The target was a CENP-V/GFA domain-containing protein from Burkholderiaceae.

Target sequence: MLRTYRGGCHCQSVRFEAQIDFSEGTVKCNCTFYSKAWLWLVNVRPEAFRLLTDENALMVYRGKNPFAHHPFCKRCGVHVFDRVDMPNETGFRYVNINIMCIDDLNVDEALSAPIVYVNGLQNDWSNPPSETRHL

Starting minibinder sequence: LKRRFRRLDRRFLRLAAEAVPGDNPALELFARYFILKRRFKKSTDPEEKRELLDEMEETLDFLEKVQKVLHKEEKKRKKKEKN

All structures and binding effects here were computed rather than measured, so experiments might show something different.

In the first trial, changing the binder's leucine 29 to valine, in helix 2, was predicted to be detrimental to binding. Leucine had rested against the target's Phe92, whereas the shorter valine found no steady partner. The binder shifted, and its Pro25 lost a backbone hydrogen bond to the target's Tyr94. The starting design remained the baseline.

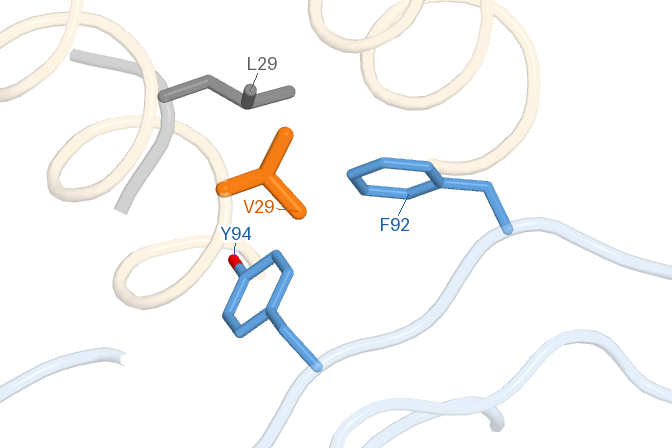
Leucine 29 to valine, with the old side chain in gray, the new one in orange and the target's Phe92 and Tyr94 in blue. Throughout, dashed lines are the polar contacts of just the one model drawn; the text goes by what most predictions agree on, which may be fewer bonds.

Following leucine 29 to phenylalanine, arginine 38 to valine and valine 69 to asparagine, the modelled complex showed greatly impaired binding. The new ring reached the target's Tyr94 as well as Phe92, but position 38 let go of the target's Pro114. In helix 3, Asn69 put a polar amide against the target's hydrophobic Phe67 and Met86, a plausible cost, though this trial could not apportion blame.

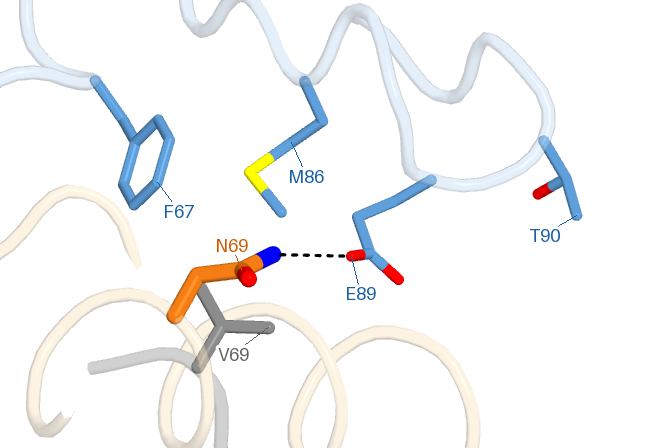
Valine 69 to asparagine, beside the target's Phe67, Met86, Glu89 and Thr90.

By the model's reckoning, the glutamate 28 to proline variant was a stronger binder than the baseline. Proline gave up contact with the target's Asn96, including a hydrogen bond, but kept Asn43 and Tyr94 and added Phe92. Its nonpolar ring probably suited this aromatic patch better than a charge did, and proline fits well in a helix's first turn. The binder's Arg32 also gained a salt bridge with the target's Glu24. This design became the baseline.

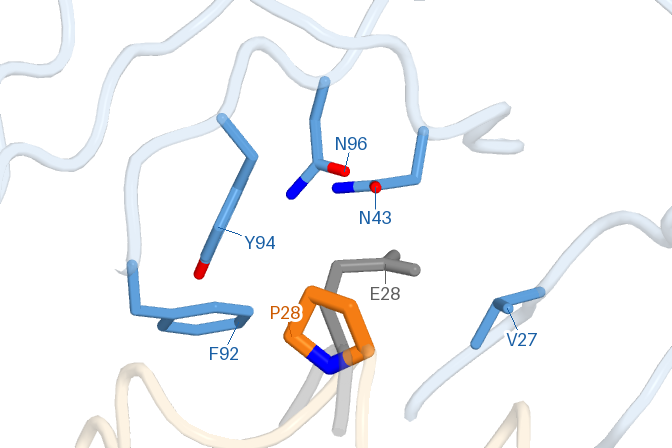
Glutamate 28 to proline, with the target's Asn43, Phe92, Tyr94 and Asn96.

After proline 21 to threonine, valine 66 to methionine and glutamate 73 to valine, the binder was predicted to hold the target far more loosely than the baseline did. Thr21, in the loop before helix 2, only grazed the target's Asn123, where proline had sat snugly. Met66 kept the target's Met86 and Phe92, and Val73 added Pro66 to Phe67. The binder's Pro28 contact with Phe92 and its Arg32 salt bridge both disappeared, suggesting a wider disturbance.

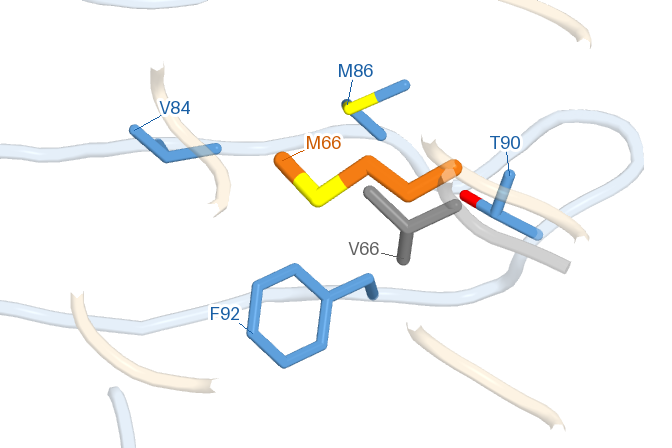
Valine 66 to methionine, near the target's Met86, Thr90 and Phe92.

With phenylalanine 12 to asparagine, leucine 29 to phenylalanine and valine 69 to serine, predicted binding weakened. Position 12, in helix 1, lost its faint touch on the target's Trp125 and Ser126. Phe29 again reached Tyr94, while the binder's Pro28 came away from Phe92. Valine 69 had covered the target's Phe67, Met86, Pro87 and Thr90, but the small, polar serine retained only Phe67.

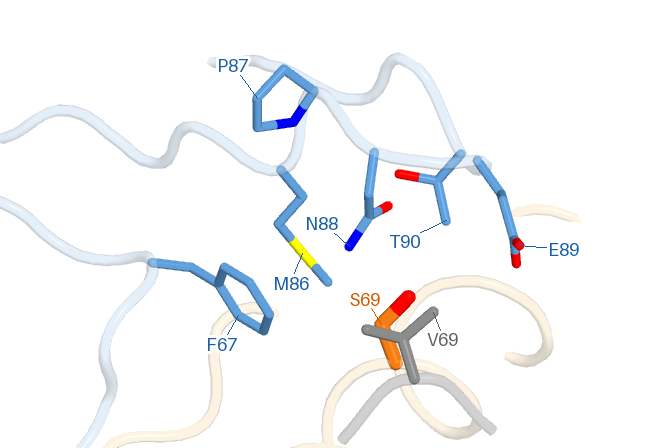
Valine 69 to serine, with the target's Phe67, Met86, Pro87 and Thr90.

Applied to the baseline, leucine 13 to aspartate was predicted to be neutral for binding. A marginal contact with the target's Ser126 became a hydrogen bond, while the binder's Arg32 salt bridge was lost. A hydrogen bond at an interface's edge often earns little, because water offers both partners an alternative.

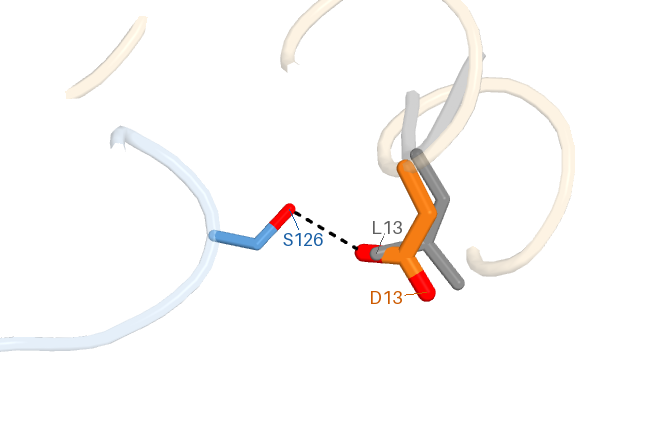
Leucine 13 to aspartate, beside the target's Ser126.

Following aspartate 23 to glutamate, in the loop, the complex showed essentially unchanged binding in the model. Aspartate had only brushed the target's Asn65, whereas the longer glutamate lay against it and hydrogen-bonded to His70. These additions did not displace the baseline.

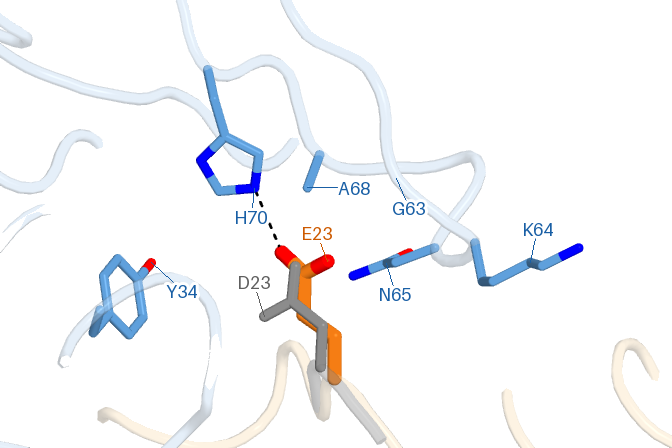
Aspartate 23 to glutamate, near the target's Asn65 and His70.

By the model's reckoning, a variant combining alanine 16 to histidine, valine 20 to leucine and proline 21 to glutamine was a much weaker binder. Leu20 reached the target's Lys64 and Asn65, and Gln21 hydrogen-bonded to the Leu121 backbone. However, alanine had nestled against the target's Trp125, and the bulkier histidine lost that contact. Either this loss or a loop loosened without proline could have outweighed the gains.

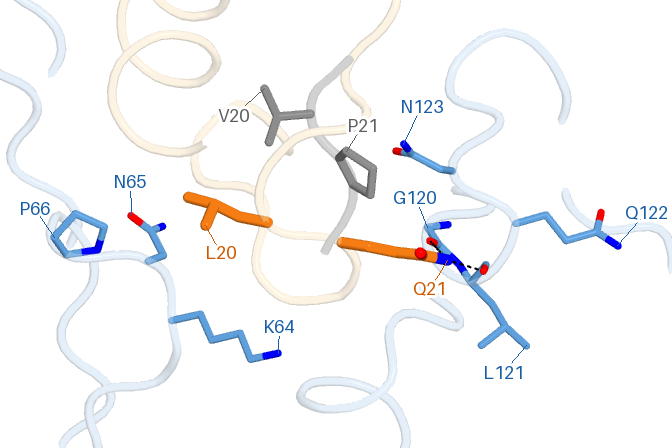
Proline 21 to glutamine and valine 20 to leucine, with the target's Lys64, Asn65, Leu121 and Asn123.

After phenylalanine 34 to methionine, in helix 2, the binder was expected to hold on about as tightly as the baseline. The ring had spanned the target's Val116, Val118, Trp125 and Ser126, while methionine kept only Val116. The contacts did not explain why this cost so little.

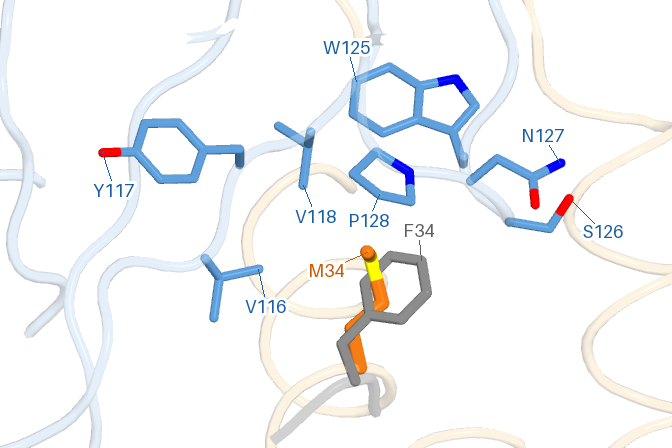
Phenylalanine 34 to methionine, with the target's Val116, Val118, Trp125 and Ser126.

With asparagine 24 to valine, computed binding weakened. This loop residue left the target's Trp125 for Tyr34 and made a backbone hydrogen bond to Tyr94. Valine branches close to the backbone, so it may have disfavored a loop shape that asparagine allowed.

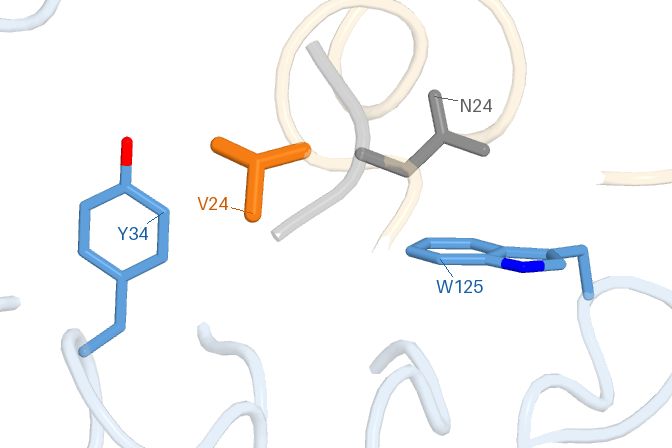
Asparagine 24 to valine, with the target's Tyr34 and Trp125.

Replacing aspartate 23 with asparagine was predicted to be neutral for binding. The uncharged amide hydrogen-bonded to the target's His70, as glutamate had, again without clear benefit. A negative charge therefore seemed dispensable here.

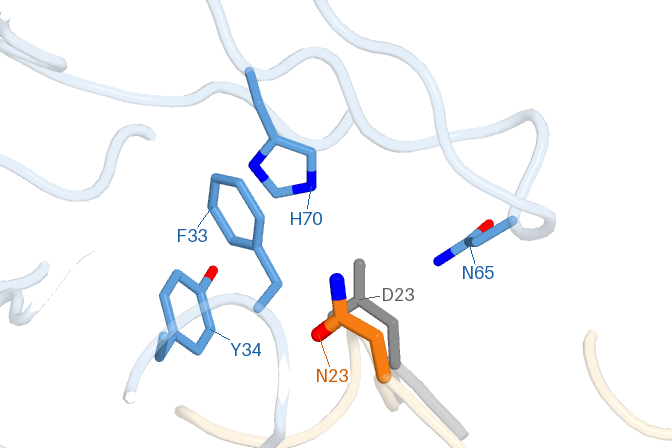
Aspartate 23 to asparagine, near the target's Asn65 and His70.

Following phenylalanine 12 to tyrosine, asparagine 24 to serine and isoleucine 35 to leucine, modelled binding was about unchanged. Tyr12 hydrogen-bonded to the backbone of the target's Trp125, and Ser24, unlike the earlier valine, stayed against that tryptophan. Leu35 traded the target's Val116 for Glu24 and Pro114, while the binder's Arg38 lost Pro114. Gains and losses may have cancelled.

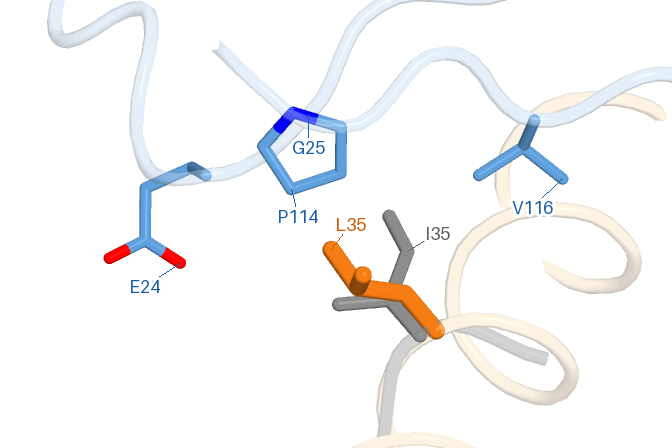
Isoleucine 35 to leucine, with the target's Glu24, Pro114 and Val116.

By the model's reckoning, leucine 29 to phenylalanine on its own gave a weaker binder than the baseline. The ring still met the target's Phe92, but the binder's Pro28 lost that same partner, its Asn24 left Trp125, and its Arg32 salt bridge broke. The extra bulk seemed to unseat its neighbors, and may have contributed to the earlier combinations containing it.

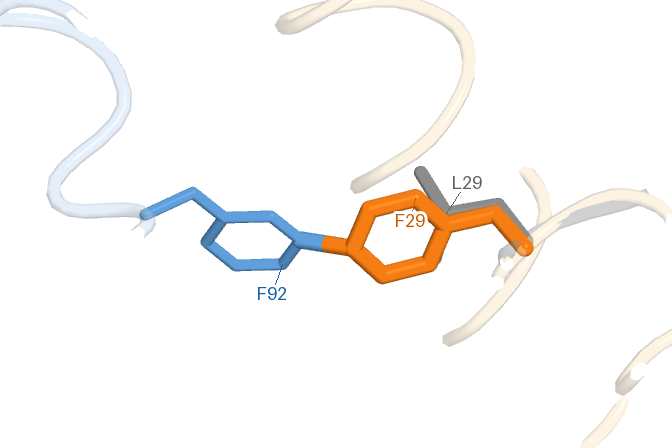
Leucine 29 to phenylalanine, beside the target's Phe92.

After leucine 13 to tryptophan, aspartate 23 to asparagine and alanine 26 to glutamate, the predicted hold on the target was looser. Trp13 leaned on the target's Ser126, Asn23 hydrogen-bonded to the Asn65 backbone, and Glu26, like alanine, scarcely reached Phe92. Asn23 had been neutral alone, casting suspicion on the other replacements, but the contacts offered no clear cause.

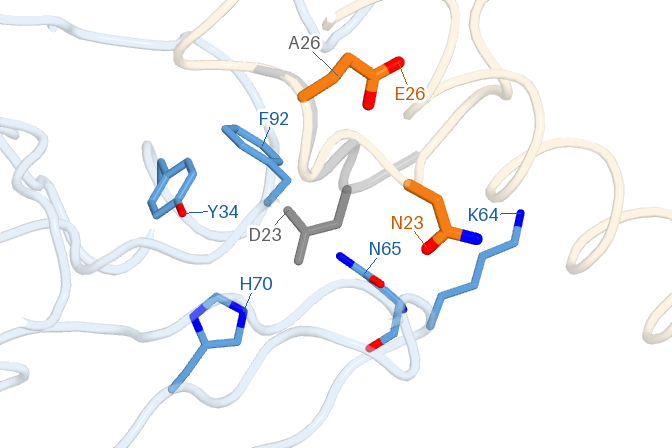
Aspartate 23 to asparagine and alanine 26 to glutamate, with the target's Asn65, His70 and Phe92.

With phenylalanine 30 to tyrosine, predicted binding held steady. Both rings lay against the target's Trp125 from helix 2, and the added hydroxyl found no hydrogen-bond partner on the target. The shared aromatic ring probably did the work.

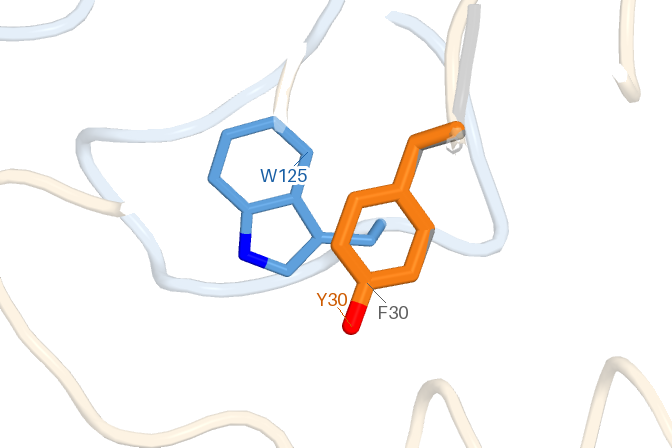
Phenylalanine 30 to tyrosine, beside the target's Trp125.

Applied together, leucine 13 to valine, proline 25 to asparagine and arginine 39 to glutamine were predicted to be neutral. Val13 remained marginal, and Gln39 exchanged a hydrogen bond to the target's Ser23 backbone for contact with Glu24. Position 25 abandoned the target's Val84, Met86 and Tyr94 and hydrogen-bonded to His70 and the Asn65 backbone. The binder shifted, pulling its Leu27 off Val118 and Trp125. This apparently equivalent arrangement was not carried forward.

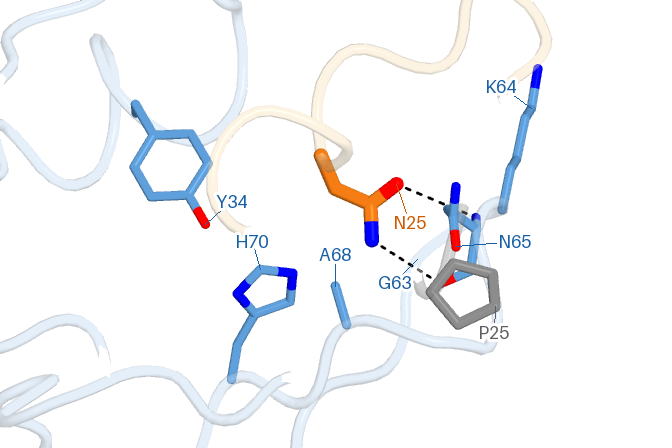
Proline 25 to asparagine, with the old binder laid onto the new pose near the target's Gly63, Asn65 and His70.

Following proline 25 to alanine, leucine 27 to valine and glutamate 73 to lysine, the modelled complex showed impaired binding. Ala25 kept the backbone hydrogen bond to the target's Tyr94 but lost Asn65, Val84 and Met86. The binder's Leu27 had touched the target's Val27, Cys29, Tyr34, Val118 and Trp125, whereas valine reached only Trp125. Lys73 still met the target's Phe67, so the shortened hydrophobic side chains were the likelier cause.

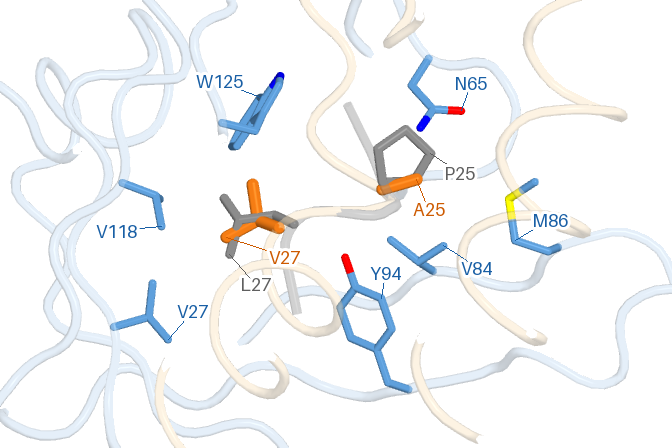
Leucine 27 to valine and proline 25 to alanine, with the target's Val27, Val84, Met86, Val118 and Trp125.

By the model's reckoning, a variant with aspartate 23 to glutamate, isoleucine 35 to valine and phenylalanine 62 to leucine was a stronger binder. Glu23 again engaged the target's Asn65 and His70, while Val35 only skimmed Glu24, Gly25 and Val116. In helix 3, Leu62 kept the target's Phe92 but left Gly91, and the binder's Val66 gained Thr90. Since Glu23 alone had been neutral, the smaller side chains may have helped the helices settle, though neither was tested separately. This design became the baseline.

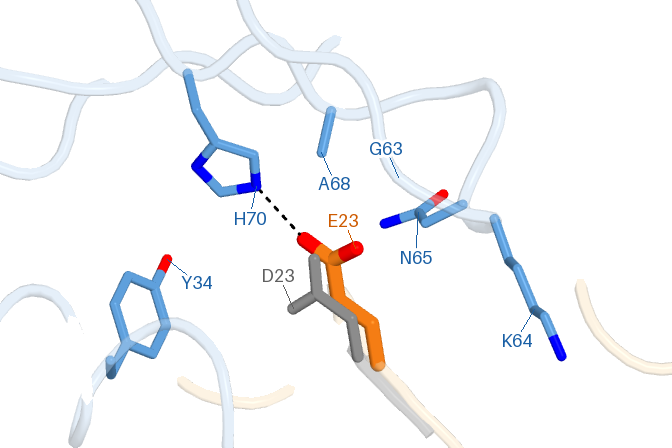
Aspartate 23 to glutamate, with the target's Tyr34, Asn65 and His70.

After leucine 29 to tyrosine, the binder was predicted to hold on more loosely than the baseline. Tyrosine maintained contact with the target's Phe92, but the binder's Val66 lost Thr90. With valine and phenylalanine also faring worse, this site appeared to need leucine's particular size and shape.

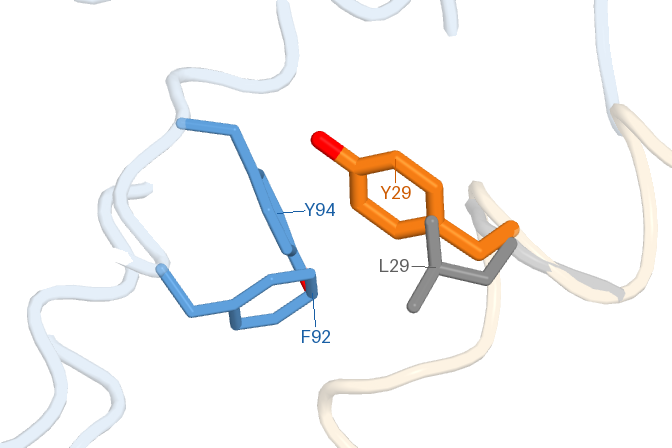
Leucine 29 to tyrosine, near the target's Phe92 and Tyr94.

The best design overall carried glutamate 28 to proline, aspartate 23 to glutamate, isoleucine 35 to valine and phenylalanine 62 to leucine. It was predicted to bind better than the starting design, with a confidently modelled interface.

Final sequence: LKRRFRRLDRRFLRLAAEAVPGENPALPLFARYFVLKRRFKKSTDPEEKRELLDEMEETLDLLEKVQKVLHKEEKKRKKKEKN

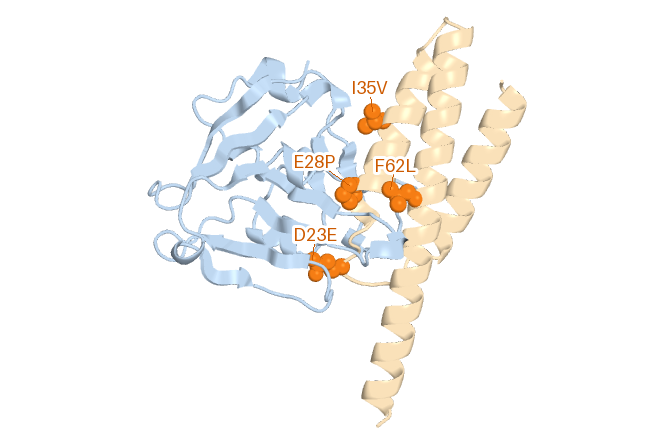
The final complex, with the target in pale blue, the binder in pale orange and the side chains that differ from the start as orange spheres.

The predictions favored closely fitted nonpolar side chains, most clearly the binder's Pro28 and Leu29 against the target's Phe92, with Pro28 also meeting Tyr94. Around the target's Trp125, they supported an aromatic ring at binder position 30 and asparagine or serine at 24, while position 34 accepted phenylalanine or methionine. Combined replacements suggested, less firmly, keeping the binder's Ala16 small, Pro21 in the loop, Leu27 at full length, and Val69 hydrophobic against the target's Phe67 and Met86. Added hydrogen bonds from positions 13 and 23 brought no predicted gain alone. The choices to avoid were a shorter or aromatic residue at 29, valine at 24, a return to glutamate at 28, and probably polar residues at 69.